# Shaping a nanobody against a peptidase M15A domain protein

The target is a peptidase M15A C-terminal domain-containing protein. Its site is largely helical, with a hydrophobic patch bordered by charged side chains.

Target sequence: MKTKDSSVETKFHPLLTSLLFSFDAMYRKWGGEITITSGSEHTTRHGKTSLHYATPACAVDTRIWDVIVSKGSLAGTIIHAQEQYEALLVMRDLFCKREGIPSSWIDVILEKDHIHTEYQPKREGS

Starting nanobody: QVQLVESGGGLVQVGGSLRLSCVVSGSISSLNAIGWYRQAPGKRREMVADILGRGFEIYAGSVKGRFTISRDNAKKTSYLQMNNVKPEDTGVYYCRLRNGRSYWGQGTQVTVSS

Co-folded model of the target and the binder:
């Protein structure tokens, strides 16, 4: 996995970092890699209570530019943003099963120019 | 209107095989992911396998190498071939379709007997 440039800081909660490696595995199946477009860096793009500003950061934005599958029986297929989003929802569910946590603790949101992922443990009903 | 109907559940001996089917009715995009989830009593529903609209297959570690997911888009059907089943595979198996939202089937019971 990589960042879009040196302005992106990656001081993430360890579980979010592990999740990003799971997401990257899907991108690597396509012959690419996940690109982080926003992480823990201070910016005015997020609200003051954003999980990007938690310590360590509990949110990350990733690139949704088209991915062209590089080899294999599906080579030449273009993976658009919607398909990337749906694939990451599947990877989130797989990750949550492996980690023994509810899927509701990880939100994956397709936005206009990126996918936003956040980790927020939620209390089950008492 | 989209409906998912699972079939093929039942009793199977440890080490045996079972094939589940999920038939999707209604108009849907060809780029939709179809998956299988399972739930044991008192546990959360968990992902088992998923097949993306482009044909990429994704498996939970506990079933990798034993289960195979496939789809037949002409029949609007997803299949889960369960081989070398174990007691921990017992549960209700649900089909899930992702198409902007999730659609779930009613579930089919799989019981692995020793």
């Amino acid at each position: 996995m990589k960042t879009k440039d040196s302005s992106v800081e990656t001081k993430f909660h360890p579980l979010l970092t592990s999740l990003l490696f799971s997401f990257d595995a899907m991108y690597r199946k396509w012959g690419g890699e996940i690109t982080i477009t926003s992480g823990s860096e201070h910016t005015t793009r997020h609200g003051k209570t954003s999980l990007h500003y938690a310590t360590p950061a509990c949110a990350v934005d990733t690139r949704i530019w088209d991915v062209i599958v590089s080899k294999g029986s599906l080579a030449g297929t273009i993976i658009h943003a919607q398909e990337q989003y749906e694939a990451l929802l599947v990877m989130r569910d797989l990750f949550c099963k492996r980690e023994g946590i509810p899927s509701s603790w990880i939100d994956v949101i397709l936005e206009k120019d990126h996918i936003h992922t956040e980790y927020q443990p939620k209390r089950e009903g008492s | 209107q989209v409906q998912l109907v699972e079939s093929g559940g039942g009793l199977v001996q440890v080490g045996g095989s079972l094939r589940l089917s999920c038939v999707v009715s209604g108009s849907i995009s060809s780029l939709n992911a179809i998956g299988w989830y399972r739930q044991a009593p008192g546990k959360r529903r968990e992902m088992v396998a998923d097949i993306l609209g482009r044909g990429f297959e994704i498996y939970a570690g506990s079933v990798k190498g034993r289960f195979t997911i496939s789809r037949d888009n002409a029949k609007k059907t997803s299949y889960l071939q369960m081989n070398n089943v174990k007691p921990e595979d017992t549960g209700v198996y649900y089909c899930r379709l992702r198409n902007g939202r999730s659609y779930w089937g009613q579930g089919t019971q799989v019981t692995v007997s020793s």

All structures and binding effects here are computed, not measured in a laboratory. Numbering runs sequentially along each chain rather than by an antibody scheme, and residues belong to the binder unless called the target's.

## CDR2 and its neighbours at the hydrophobic patch

Does binding get better or worse with isoleucine in place of Asp50, tyrosine in place of Ile58 and methionine in place of Arg98?

Result: Much worse, by prediction. Originally, Asp50 meets target Val90, Ile58 meets target Met26, Val90 and Met91, and Arg98 forms a salt bridge with target Asp93. The mutant has no reliable placement, perhaps because tyrosine crowds the patch.

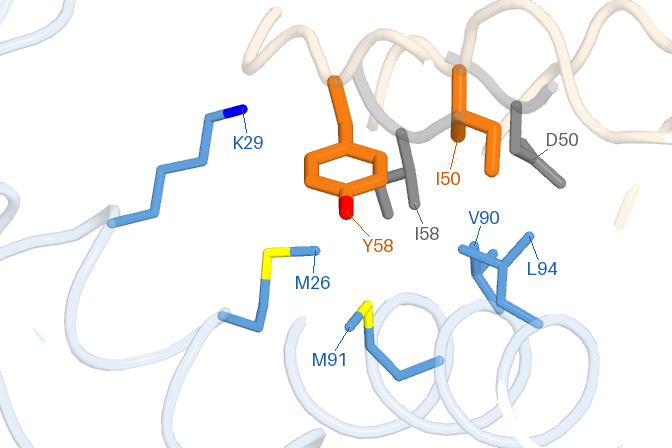
Tyrosine in place of Ile58 and isoleucine in place of Asp50, with old side chains gray, new ones orange, and target residues including Met26 and Val90 blue. These views use one predicted model apiece and draw its polar contacts as dashes; a bond that most other predictions lack is treated as absent in the text.

Should asparagine in place of Leu31, tryptophan in place of Phe56 and glycine in place of Ile58 be avoided?

Result: Together, yes; predicted binding drops sharply. Leu31 has no stable partner, but Phe56 rests against target Trp30, Val69 and Leu74. Enlarging that ring while deleting Ile58's side chain may explain why the mutant finds no convincing fit.

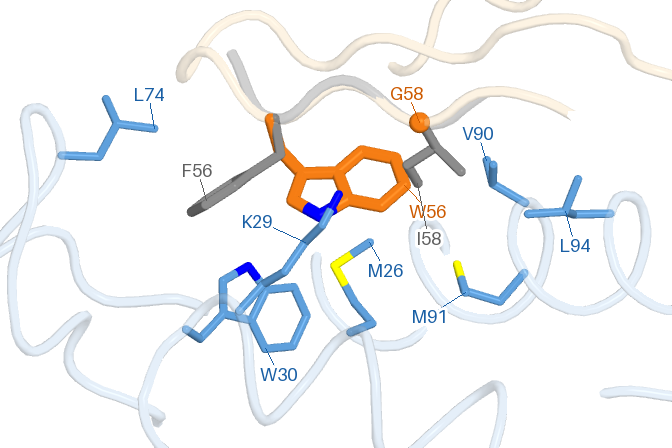
Tryptophan at 56 and glycine at 58, overlaid on the earlier pose near target Trp30 and Val90.

Are aspartate in place of Tyr59 and tyrosine in place of Arg96 worth it?

Result: Probably not; binding is predicted to fall steeply. Tyr59 only grazes target Leu94, whereas Arg96 pairs with target Asp93. Neutral tyrosine cannot keep that salt bridge, possibly why the placement becomes uncertain.

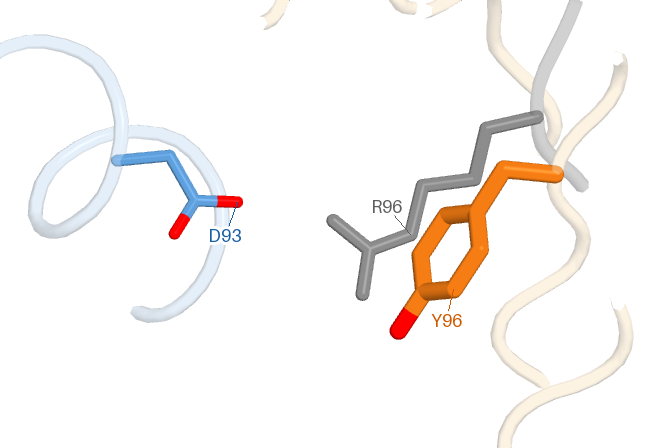
Tyrosine in place of Arg96, near target Asp93.

How does predicted affinity change with leucine in place of Phe56 and tyrosine in place of Ile58?

Result: It falls greatly, with no dependable pose. Both original residues lie on the hydrophobic patch and both replacements offer nonpolar surface, so shape probably matters too.

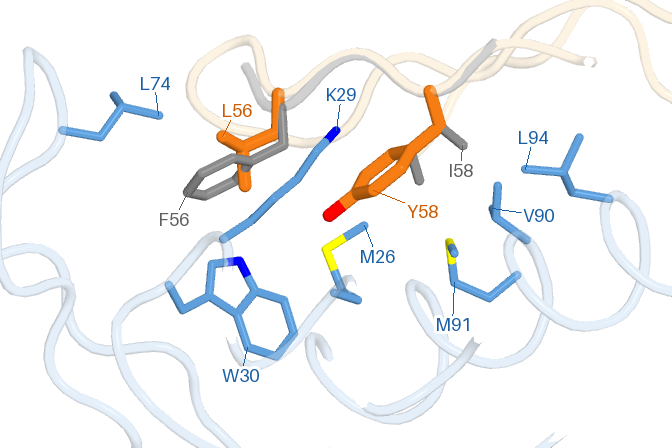
Leucine at 56 and tyrosine at 58, overlaid on the earlier pose near target Met26 and Trp30.

Does binding improve or worsen with phenylalanine in place of Leu31 and asparagine in place of Asp50?

Result: Neither, by prediction, so the starting design stays. Position 31 still lacks a steady partner, and Asn50 meets target Val90 as aspartate does, suggesting the charge is dispensable.

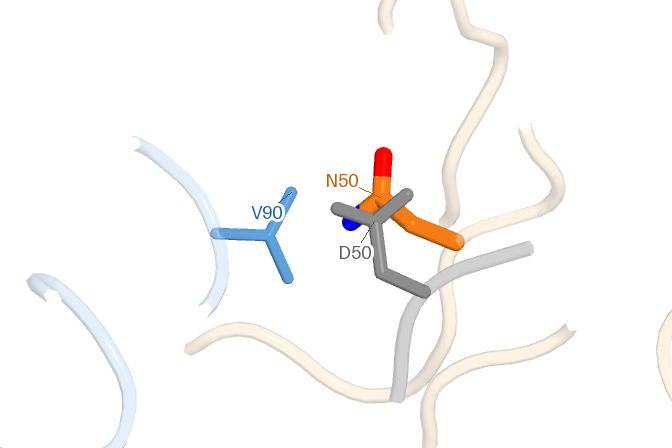
Asparagine in place of Asp50, near target Val90.

## CDR3 along the target helix

Should isoleucine in place of Leu31 and tyrosine in place of Arg98 be avoided?

Result: Not necessarily; they are predicted to be neutral and are not kept. Ile31 reaches target Gln82. Tyr98 retains target Leu89, adds target Glu86 and sheds a like-charge encounter with target Arg92, but loses the bridge to target Asp93. These effects may cancel.

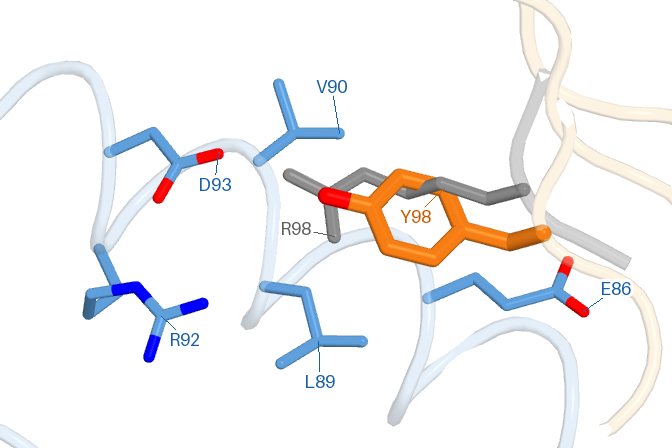
Tyrosine in place of Arg98, near target Leu89, Arg92 and Asp93.

Is tyrosine in place of Arg98 worthwhile with histidine in place of Gly100?

Result: Probably, yes; a gain is predicted, making this the best design so far. Tyr98 again lies against target Glu86 and Leu89, and Arg54 gains packing against target Glu83. His100 has no lasting contact, so its contribution is unexplained.

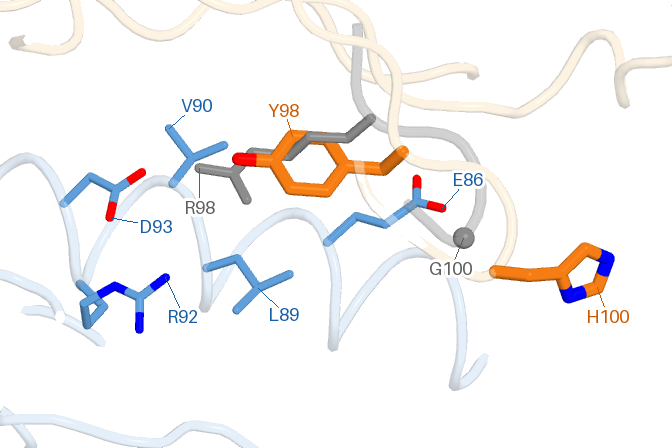
Tyrosine at 98 and histidine at 100, with target Glu86 and Leu89.

## CDR2, CDR3 and the charged rim

What happens to predicted affinity with leucine in place of Arg54 and histidine in place of Phe56?

Result: It plunges, and no clear pose emerges. Arg54 forms a salt bridge with target Glu83 and a hydrogen bond to the backbone of target Ile78. Leucine's side chain can do neither, and histidine brings polarity to Phe56's hydrophobic surroundings.

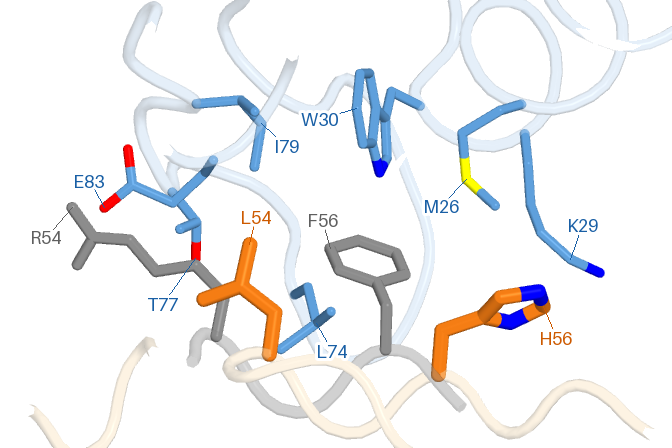
Leucine at 54 and histidine at 56, near target Trp30 and Glu83.

Is binding better or worse with alanine in place of Leu52 and arginine in place of Asn99?

Result: Far worse, as modelled, with no trustworthy placement. Leu52 touches target Ala87, while Asn99 has no steady partner. Alanine may leave a gap in this arrangement.

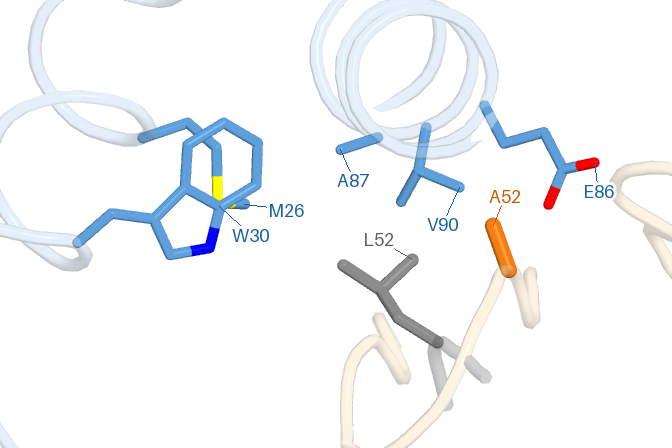
Alanine in place of Leu52, near target Ala87 and Val90.

Should alanine in place of Leu52, lysine in place of Arg96 and arginine in place of His100 be avoided?

Result: As a set, yes; predicted binding drops heavily. The side chain facing target Ala87 shrinks again, position 96 stays positive, and His100 has no stable contact to lose. Without a reliable pose, the cause remains open.

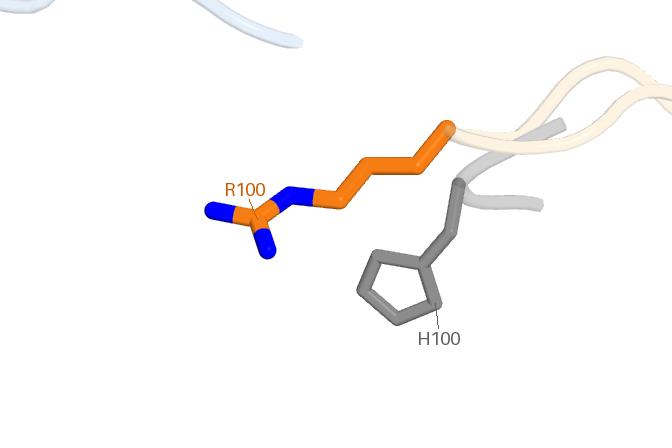
Arginine in place of His100, overlaid on the earlier pose with no target residue close enough to draw.

Are leucine in place of Gly55, lysine in place of Arg96 and arginine in place of His100 worth it?

Result: Probably not; a large loss is predicted, with no settled fit. Gly55 only brushes target Leu74. The substitutions at 96 and 100 recur from the previous mutant, but the contacts identify no culprit.

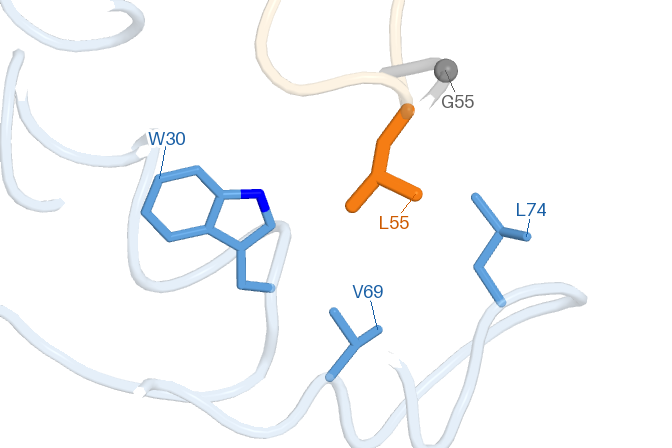
Leucine in place of Gly55, near target Trp30, Val69 and Leu74.

How does predicted affinity respond to tyrosine in place of Phe56, phenylalanine in place of Tyr59 and histidine in place of Arg96?

Result: It falls sharply, leaving the pose uncertain. Mostly uncharged histidine probably pairs poorly with target Asp93, and Tyr56 adds a hydroxyl near hydrophobic target Val69 and Ile79. Tyr59 has little contact to lose.

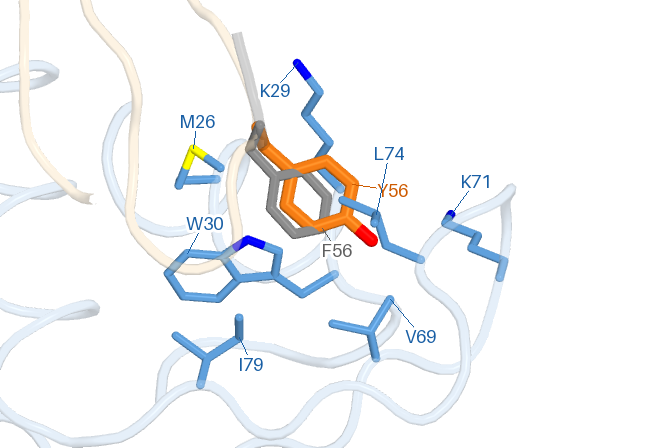
Tyrosine in place of Phe56, overlaid on the earlier pose near target Val69 and Ile79.

Does binding strengthen or weaken with phenylalanine in place of Arg54, valine in place of Tyr59 and lysine in place of Tyr98?

Result: It is predicted to weaken greatly, with no credible placement. Phenylalanine cannot form a salt bridge with target Glu83, and lysine removes the ring resting on target Glu86 and Leu89.

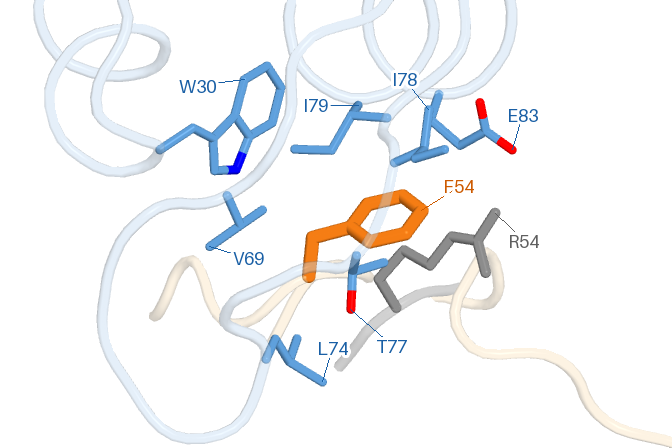
Phenylalanine in place of Arg54, near target Ile78 and Glu83.

Should lysine in place of Arg96 and arginine in place of Asn99 be avoided?

Result: No, they boost predicted binding, and both join the best design so far. Lys96 keeps the bridge to target Asp93 without arginine's closeness to target Arg92, plausibly easing repulsion. Arg99 skims target Tyr85, Leu89 and Arg92. The binder shifts: Asn32 gains a hydrogen bond to target Gln82, while framework Tyr37 and Glu46 lose their bonds to target Asp93 and Lys97. Neither substitution earns sole credit.

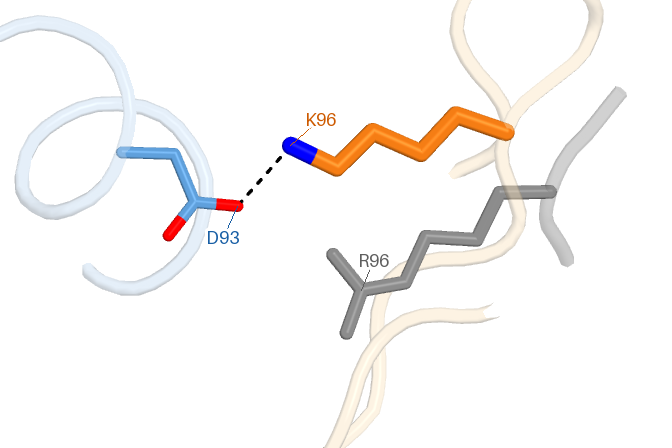
Lysine in place of Arg96, near target Asp93.

## CDR2 around target Ala87

Are tyrosine in place of Leu52 and phenylalanine in place of Tyr98 worthwhile?

Result: Probably not; binding is predicted to fall steeply. Phe98 preserves contacts with target Leu89, Val90 and Asp93. Tyr52 trades target Glu83 for target Val90, while Asp50 loses that valine and Met47 loses target Leu94. The larger residue may displace its neighbours, outweighing new hydrogen bonds elsewhere.

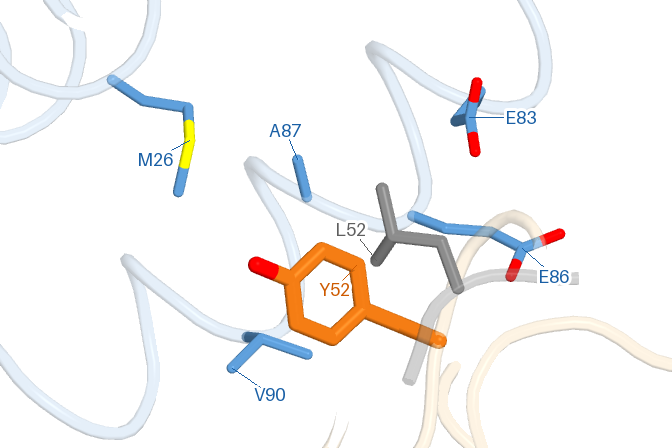
Tyrosine in place of Leu52, near target Glu86, Ala87 and Val90.

What does predicted affinity do with isoleucine in place of Arg54 and aspartate in place of Tyr98?

Result: It drops greatly, and the fit becomes unreliable. Isoleucine cannot reproduce Arg54's bonds to target His80 and Glu83, and aspartate may repel target Asp93.

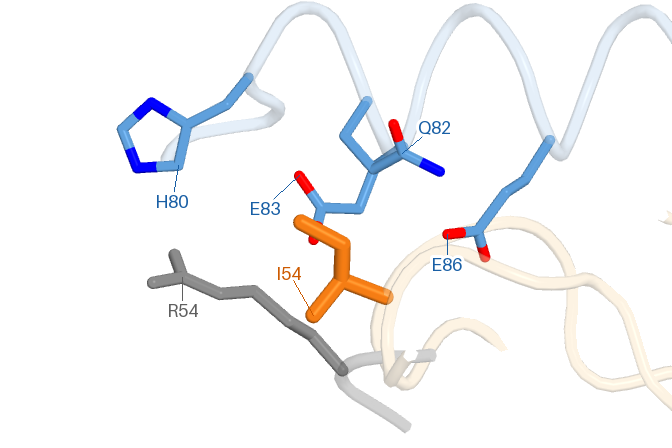
Isoleucine in place of Arg54, overlaid on the earlier pose near target His80 and Glu83.

Is binding better or worse with valine in place of Ala33 and glutamate in place of both Leu52 and Arg54?

Result: Much worse, by prediction, with no convincing pose. Ala33's backbone bonds to target Glu86, Leu52 touches target Glu83 and Glu86, and Arg54 pairs with target Glu83. Two added acids probably bring repulsion here.

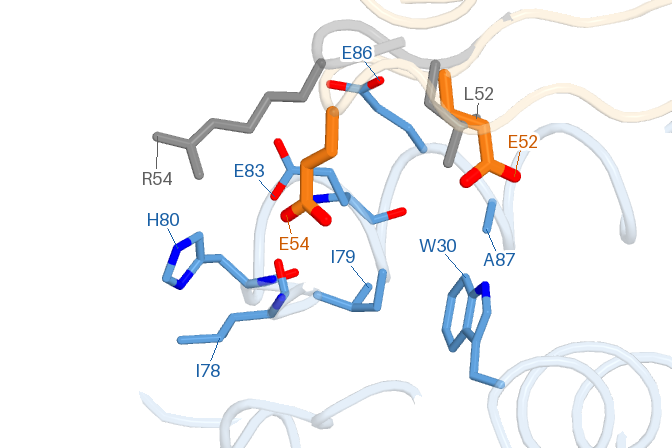
Glutamates at 52 and 54, overlaid on the earlier pose near target Glu83 and Glu86.

Should alanine in place of Leu52, leucine in place of Gly55 and methionine in place of Phe56 be avoided?

Result: No, predicted binding rises greatly, and all three are kept. In a shifted pose, Ala52 sits against target Ala87 and Val90. Leu55 covers target Trp30 and Leu74, where glycine has no steady contact, and position 56 moves from target Leu74 to target Met26 and Lys29. Ala52 and Leu55 each appear in earlier losing mutants, so their value probably depends on the surrounding substitutions.

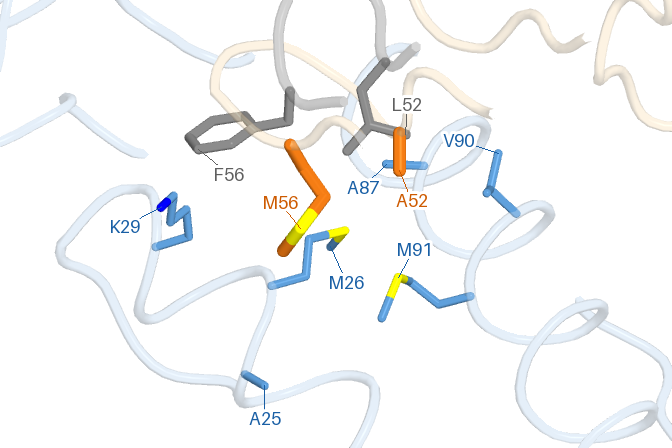
Alanine at 52 and methionine at 56 near target Met26, Lys29 and Ala87, with the old binder overlaid on the new pose.

## The whole interface

This last mutant is the best overall, predicted to bind far better than the start. It carries Ala52, Leu55, Met56, Lys96, Tyr98, Arg99 and His100.

Final sequence: QVQLVESGGGLVQVGGSLRLSCVVSGSISSLNAIGWYRQAPGKRREMVADIAGRLMEIYAGSVKGRFTISRDNAKKTSYLQMNNVKPEDTGVYYCKLYRHRSYWGQGTQVTVSS

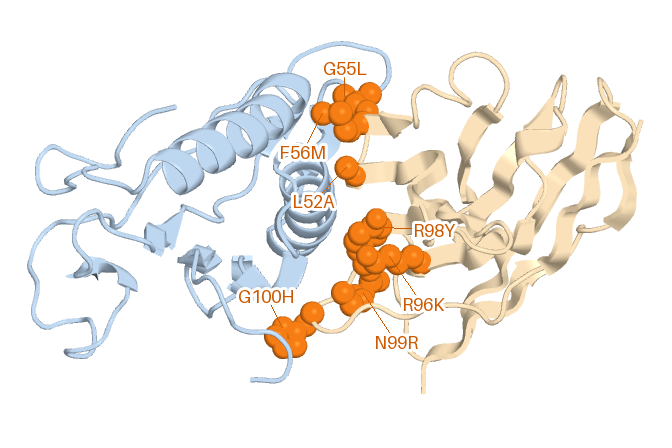
The final complex, with the target pale blue, the binder pale orange and side chains changed from the start as orange spheres.

The predictions favor positive side chains facing the target's acids: Arg54 at target Glu83, Lys96 at target Asp93 and Arg99 at target Glu86, which Asn32 also hydrogen-bonds. On the hydrophobic patch they favor small Ala52 together with nonpolar Leu55 and flexible Met56, supported by Ile58 against target Leu94 and aromatic Tyr98 along target Leu89 and Val90.

They disfavor mutants that replace Arg54 or Ile58, remove the positive charge at 96, put tyrosine at 52, or add acids at 52, 54 or 98. Every mutant combines substitutions, so these preferences are inferences about combinations, and a residue that disappoints in one setting may suit another.